# Fitting a minibinder to the ubiquitin-ribosomal protein eL40 fusion protein

How can a small helical protein grip a surface that mixes oily side chains, charges and exposed backbone? Covering hydrocarbon is favorable, but any polar group stripped of water needs a new partner. The ubiquitin-ribosomal protein eL40 fusion protein poses this problem for a 71-residue minibinder. All structures and outcomes here come from computer prediction, not measurement.

Target sequence: MHIFVRTLTRTISCSVEPTDTIESIKNEIRDRDGPPGDQQRLLFQGRQLEDSQTVYHYNIQAHNTIHMVLRLNGGVPNRMLDPYLKALAEKYNSKMLICRKCYARNHLKAHNCRKCKSSDLRPKKILDDKRV

Starting binder: PESAEIIEELIIFENYVEQIEYMTKKQLKILLKALQLFLETLENDPNTSRRTIRRVKRNIRKVIRRIKRLQ

Structure prediction before any mutation:
């Protein structure tokens, strides 16, 4: 069966069986240019997944998504952590609308600007934060 | 009712906040910005619970305190 691993930088589709261990999932992530298994923390439904346990133990089913976060104890290099933090910030930066008239920030489901009531809203761009 | 997606994102943030002692000041500022944007998104979403907003605000305070200790 196939499950998804979301790493904040990309999503990986993993082929797994219920009898496979969490360690085998970490090895597949590593083999696809991810971090070493000892630098991976896998999360499913708010639970950290233990290496020795099986997919079945956590009731992970086809098309479920598990999340990978970096384990930082032991000195993870800056080049490895910085892309994950930047991806996290950019994800929420793009979840807003900017009013073209007053430049106020609005939620994605807004039909009108909360400040000026204009309907002229656009997705927030990275350049909106770089102005000095 | 708030979505499972919001709770999963909060848990991801909390996992990094638990590890702020291993981060540089630059990395902490990026994490703080991400948390502040996440909070703004949640405050503009009518389905988000007060409990979730309080949890995010608590995590923001933890990161701010850590940045101040590094000054």
């Amino acid at each position: 069966m196939h499950i998804f691993v979301r790493t904040l930088t990309r999503t990986i589709s993993c082929s797994v069986e219920p009898t496979d261990t969490i360690e085998s999932i970490k090895n597949e992530i590593r083999d696809r240019d991810g971090p070493p298994g000892d630098q991976q923390r896998l999360l499913f439904q708010g639970r950290q997944l233990e290496d020795s346990q099986t997919v079945y133990h956590y009731n992970i089913q086809a098309h479920n998504t598990i999340h990978m976060v970096l384990r930082l104890n032991g000195g993870v290099p800056n080049r490895m952590l910085d892309p994950y933090l930047k991806a996290l910030a950019e994800k929420y930066n793009s979840k807003m609308l900017i009013c073209r008239k007053c430049y106020a920030r609005n939620h994605l489901k807004a039909h009108n600007c909360r400040k000026c009531k204009s309907s002229d809203l656009r997705p927030k761009k990275i350049l909106d934060d770089k102005r000095v | 009712p708030e979505s499972a997606e919001i709770i999963e994102e909060l848990i991801i943030f909390e996992n990094y906040v638990e590890q702020i002692e291993y981060m540089t000041k630059k990395q902490l500022k990026i994490l703080l910005k991400a948390l502040q944007l996440f909070l703004e998104t949640l405050e503009n979403d009518p389905n988000t619970s007060r409990r979730t907003i309080r949890r995010v605000k608590r995590n923001i305070r933890k990161v701010i305190r850590r940045i101040k200790r590094l000054q």

The binder meets the target through its first two helices. Each variant mutates the best design so far, initially the starting binder, and is compared with it.

## E8I, L37N, T41Q and N44Q

How do these mutations affect affinity? Predicted affinity increases, and all four are carried forward.

On helix 1, I8 replaces a hydrogen bond to the target's H67 with nonpolar contact. On helix 2, N37 stays against the target's Y92 but leaves N93, Q41 reaches the target's K95, and Q44 adds contact with the target's R105 and a backbone hydrogen bond to H107. The longer glutamines may help through reach, but no mutation can be credited individually.

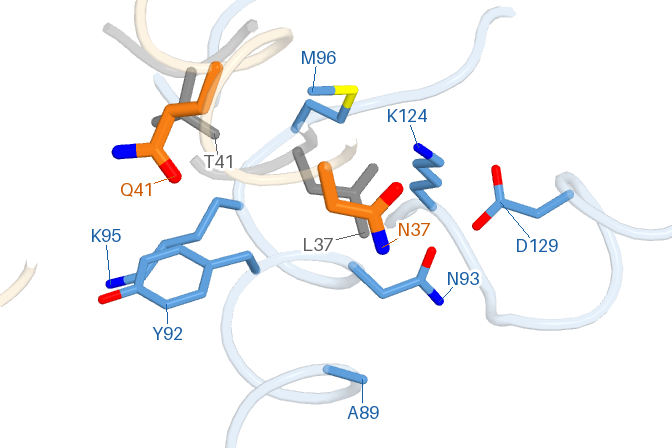
L37N and T41Q near the target's Y92, N93 and K95, with old side chains gray, new ones orange and target residues blue. Dashes in these pictures mark polar contacts in a single prediction; some don't hold up in repeat predictions, and the text doesn't count them.

## E40D

Does E40D improve on the best design so far? No, predicted binding is on a par, and E40 stays.

The shorter acid on helix 2 keeps the salt bridge to the target's R105 and loses contact with M96, which apparently contributes little here.

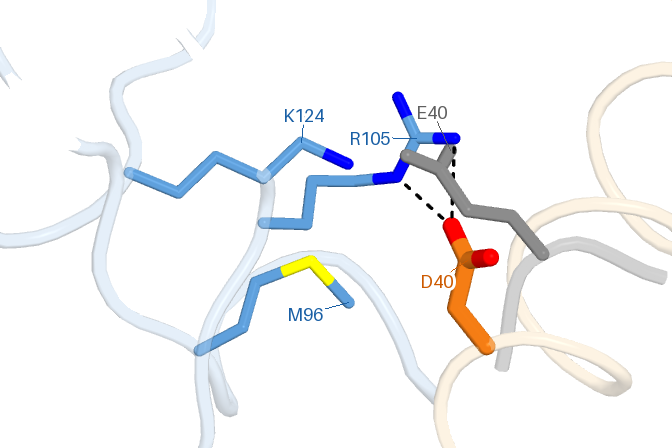
E40D beside the target's M96 and R105.

## E40K

Is E40K likely to strengthen binding? No, it is probably neutral, and is not kept.

Lysine cannot pair with the target's positively charged R105 and finds no lasting partner. Since even charge reversal is tolerated, that salt bridge seems dispensable.

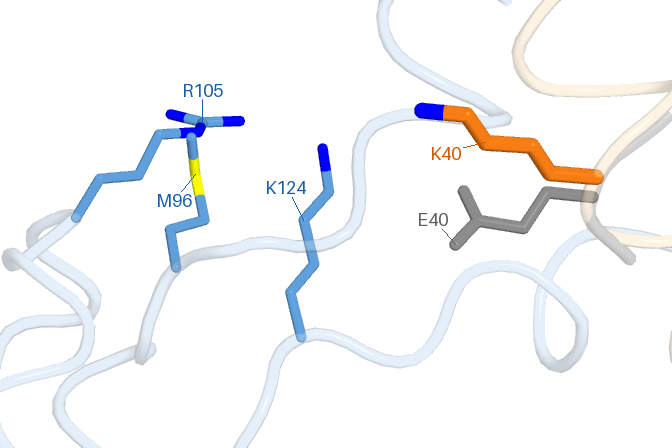
E40K with the target's M96, R105 and K124.

## L31M

Does L31M make the binder stick better? No, modelled binding stays roughly where it was, so L31 remains.

Both side chains rest against the target's L85 from helix 2. This spot seems to accept either branched or flexible hydrophobic bulk.

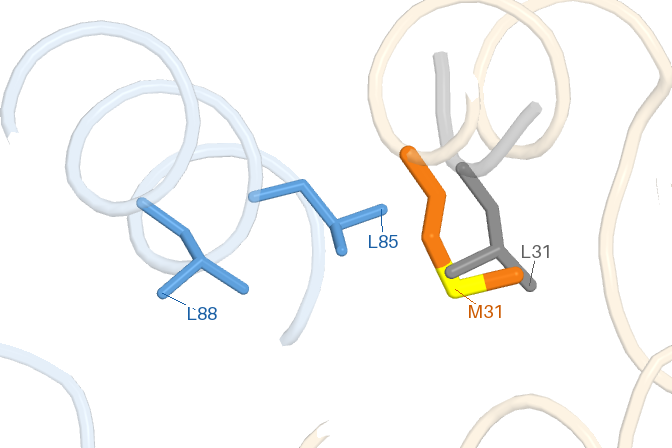
L31M near the target's L85 and L88.

## I11L, Q19V, M23R and D45K

Is this variant worth pursuing? No, it is predicted to bind far worse and is discarded.

No reliable complex emerges, so only the old contacts offer clues. On helix 1, I11 touches the target's G46, and Q19 hydrogen-bonds to the backbone of the target's L70 and L72, which valine's side chain cannot do. In the binder's loops, M23 meets the target's L72 and L81, and D45 meets H107. Lost hydrogen bonds or a charge among leucines could each be responsible.

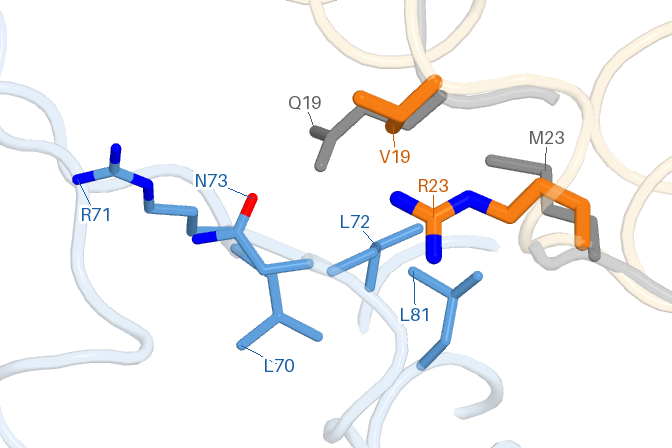
Q19V and M23R, overlaid on the earlier pose, near the target's L70, L72 and L81.

## I12E

What is the expected outcome of I12E? Binding is likely impaired, and I12 stays.

From helix 1, I12 covers the target's H67 and V69, whereas glutamate keeps only V69. A carboxylate against a nonpolar side chain probably sheds water without compensation.

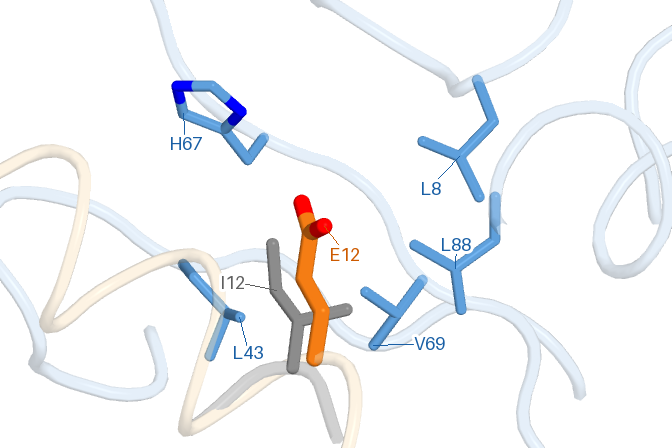
I12E near the target's L8, H67 and V69.

## Q19E, Q27N, N37D and E40Y

How does this set affect affinity? Predicted affinity decreases sharply, and the set is dropped.

The variant cannot be placed with confidence. E19 lacks glutamine's hydrogen-bond donor, and N27 shortens a helix 2 side chain that reached the target's N78 backbone and D82. D37 adds charge where asparagine met the target's Y92, while Y40 removes the acid that paired with R105. Their effects cannot be separated.

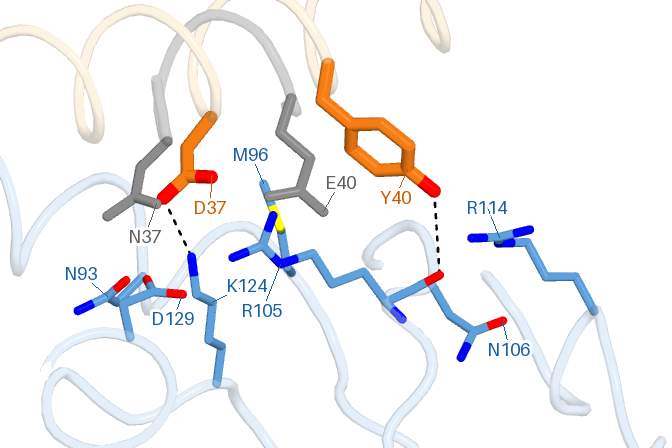
N37D and E40Y near the target's N93, M96, R105 and D129.

## N15H and A34E

Does this pair improve on the best design so far? No, computed binding declines steeply, and neither mutation is kept.

No dependable pose is found. N15, on helix 1, hydrogen-bonds to the target's R41 and touches V69, where a histidine ring may not fit. A34, on helix 2, nestles against the target's L88 and A89, a setting that seems poorly suited to a larger, charged residue. Either could explain the loss.

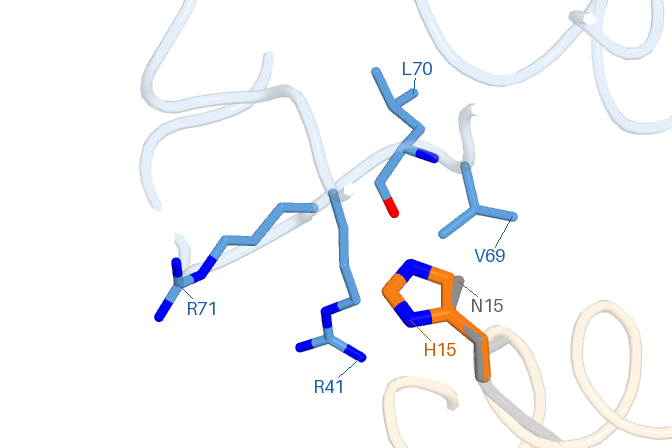
N15H, overlaid on the earlier pose, near the target's R41 and V69.

## F13S

Is F13S likely to strengthen binding? No, it probably weakens it greatly, so F13 stays.

The phenylalanine on helix 1 lies against the target's L88 and Y92. Small, polar serine cannot cover that surface, and the predicted complex becomes uncertain. This single mutation suggests that F13 is a hydrophobic anchor.

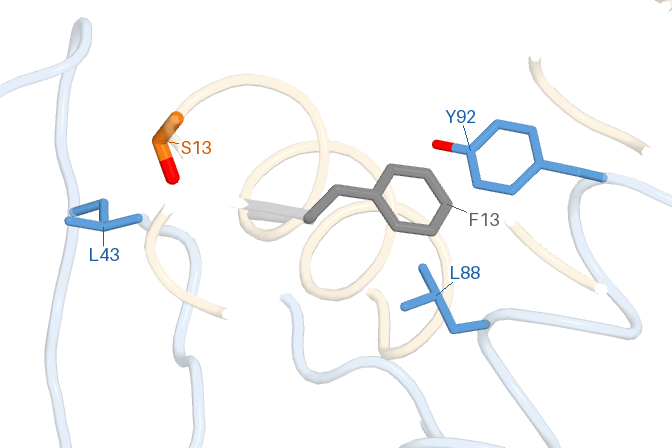
F13S, overlaid on the earlier pose, near the target's L88 and Y92.

## K33I

Does K33I make the binder stick better? Yes, it improves predicted binding and joins the best design so far.

Helix 2 gives up a salt bridge to the target's D129, and isoleucine only grazes I126, L127 and D129. The binder's E40 also loses its bridge to R105, while E9 and Q41 gain contact with the target's K91 and Y92, respectively. A nonpolar neighbor may suit the target's I126 and L127, but the contacts do not clearly explain the gain.

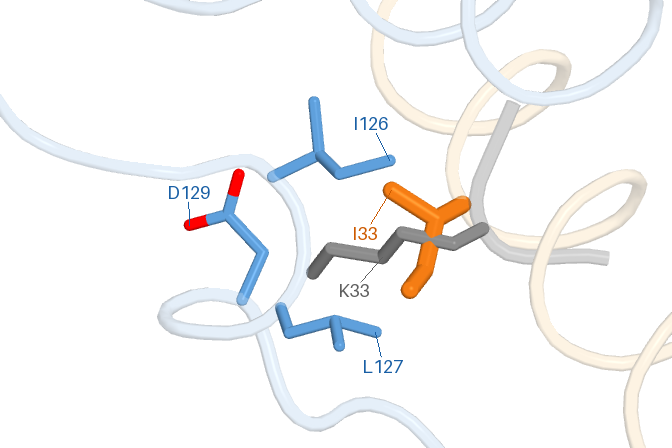
K33I beside the target's I126, L127 and D129.

## Q27V

Is the Q27V variant worth pursuing? No, it is predicted to bind far worse, and Q27 stays.

Glutamine hydrogen-bonds to the target's N78 backbone and D82 while touching L81 and L85. Valine merely touches N78 and L81. The binder's Y22 and T24 gain backbone hydrogen bonds to N78, but these apparently cannot replace glutamine's reach and polar tip.

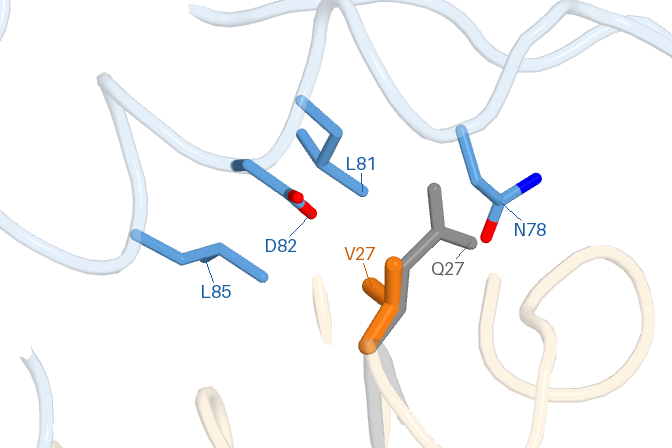
Q27V, with the old binder overlaid on the new pose, near the target's N78, L81, D82 and L85.

## I11M and I30L

What is the expected outcome of this pair? Binding is likely improved, and both mutations are carried forward.

Where I11 now only brushes the target's L43 and G46, the longer M11 settles against both and reaches R47. L30, on helix 2, keeps the contact with the target's L85, and the binder's Y16 gains Y84 and L85 as partners, although E9 and Q19 lose some packing. Fuller hydrophobic coverage is a plausible cause, but neither mutation is tested alone.

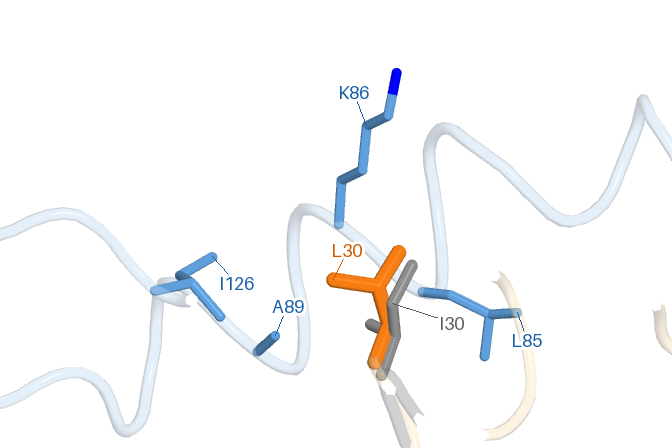
I30L near the target's L85, K86 and A89.

## Q19M and Q36S

How do these mutations affect affinity? Predicted affinity falls sharply, and both are dropped.

No trustworthy pose remains. Methionine resembles Q19 in size but cannot reproduce its hydrogen bonds to the target's L70 and L72 backbone. Serine shortens a helix 2 residue that touched the target's R131. The missing amide at position 19 is a likely, though unproven, cause.

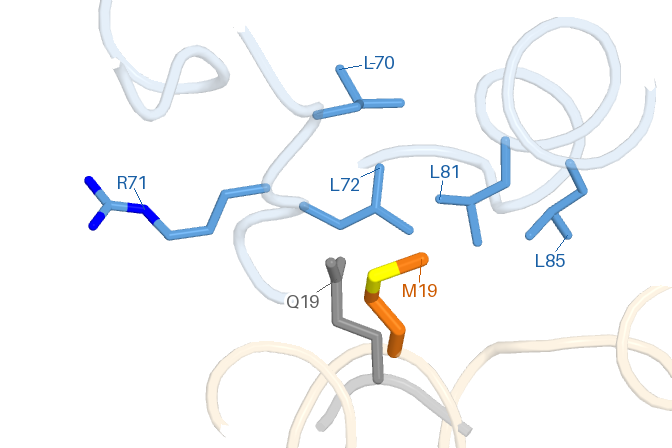
Q19M, overlaid on the earlier pose, near the target's L70, R71 and L72.

## E9M

Does E9M improve on the best design so far? No, modelled binding is on a par, and E9 stays.

On helix 1, a salt bridge to the target's K91 and a hydrogen bond to Y92 give way to nonpolar contact with both. The binder's E5 takes over the salt bridge, which may offset the change.

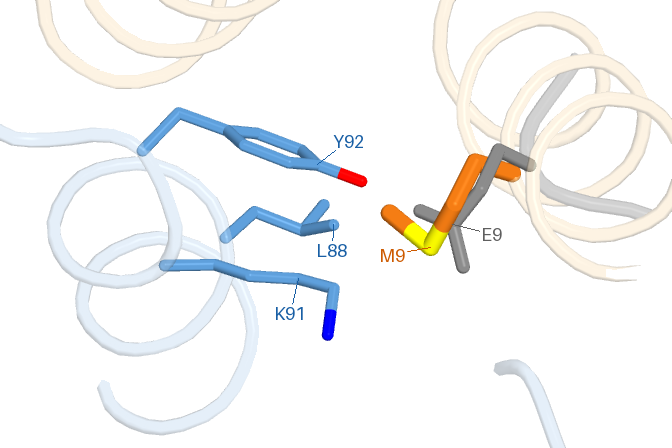
E9M beside the target's K91 and Y92.

## Q36D

Is Q36D likely to strengthen binding? No, it is probably neutral, and is not kept.

Aspartate forms a salt bridge with the target's R131 but sits near the like-charged D129, and the binder's N37 loses its hydrogen bond to R131. Gains and losses may cancel.

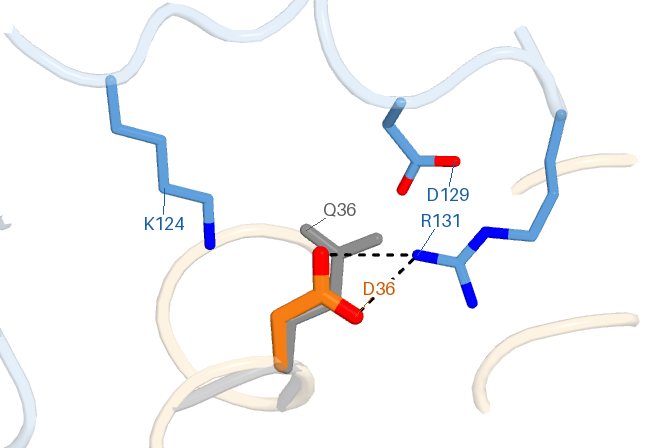
Q36D, with the old binder overlaid on the new pose, near the target's D129 and R131.

## E9I, I12L, N15L and Q19E

Do these mutations make the binder stick better? No, they make predicted binding far worse and are discarded.

The binder shifts on the target. I9 trades polar bonds for contact with the target's L88, K91 and Y92, and L12 keeps V69 but loses L8. E19 gains a salt bridge to the target's R41, while L15 can no longer hydrogen-bond to it. The binder's positions 15, 16 and 19 all lose their hydrogen bonds to the target's L70 backbone, a plausible reason for the decline.

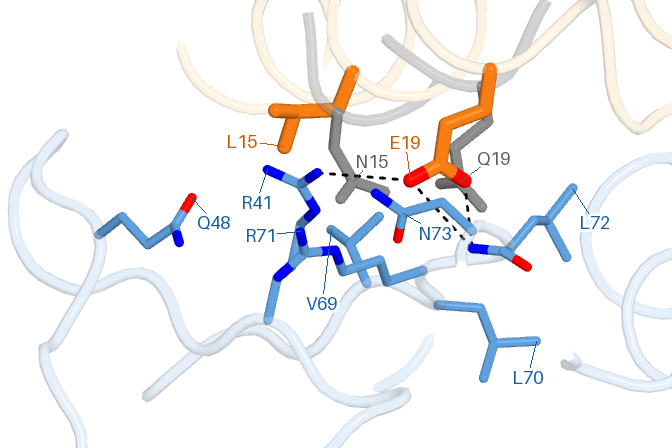
Q19E and N15L near the target's R41, V69, L70 and L72.

## What this target wants from a binder

The best design overall carries E8I, I11M, I30L, K33I, L37N, T41Q and N44Q, and is predicted to bind far better than the start.

Final binder: PESAEIIIELMIFENYVEQIEYMTKKQLKLLLIALQNFLEQLEQDPNTSRRTIRRVKRNIRKVIRRIKRLQ

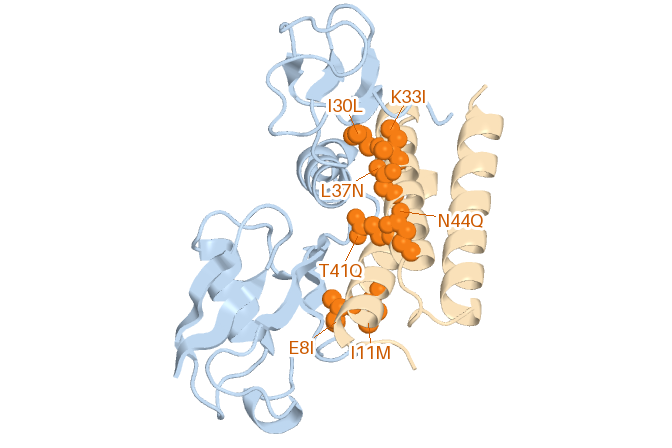
The final complex, with the target pale blue, the binder pale orange and side chains that differ from the start as orange spheres.

The predictions favor a hydrophobic center. Single mutations support the binder's F13 against the target's L88 and Y92, I12 against V69, and I33 near I126. The modelled contacts also point to a long nonpolar side chain at binder position 11, aromatic Y16, small A34, and hydrophobic residues at 30 and 31 against the target's L85.

Around that center, the predictions favor well-placed amides. The binder's Q27 reaches the target's N78 and D82, while N15 and Q19 engage the backbone around L70. Every variant that replaces N15 or Q19 fares far worse, though each carries other mutations too.

Charge at binder positions 9, 36 and 40 appears negotiable. The predictions argue against placing an acid at 12, shrinking F13 to a small polar residue, or trading the hydrogen-bonding amides for hydrocarbon.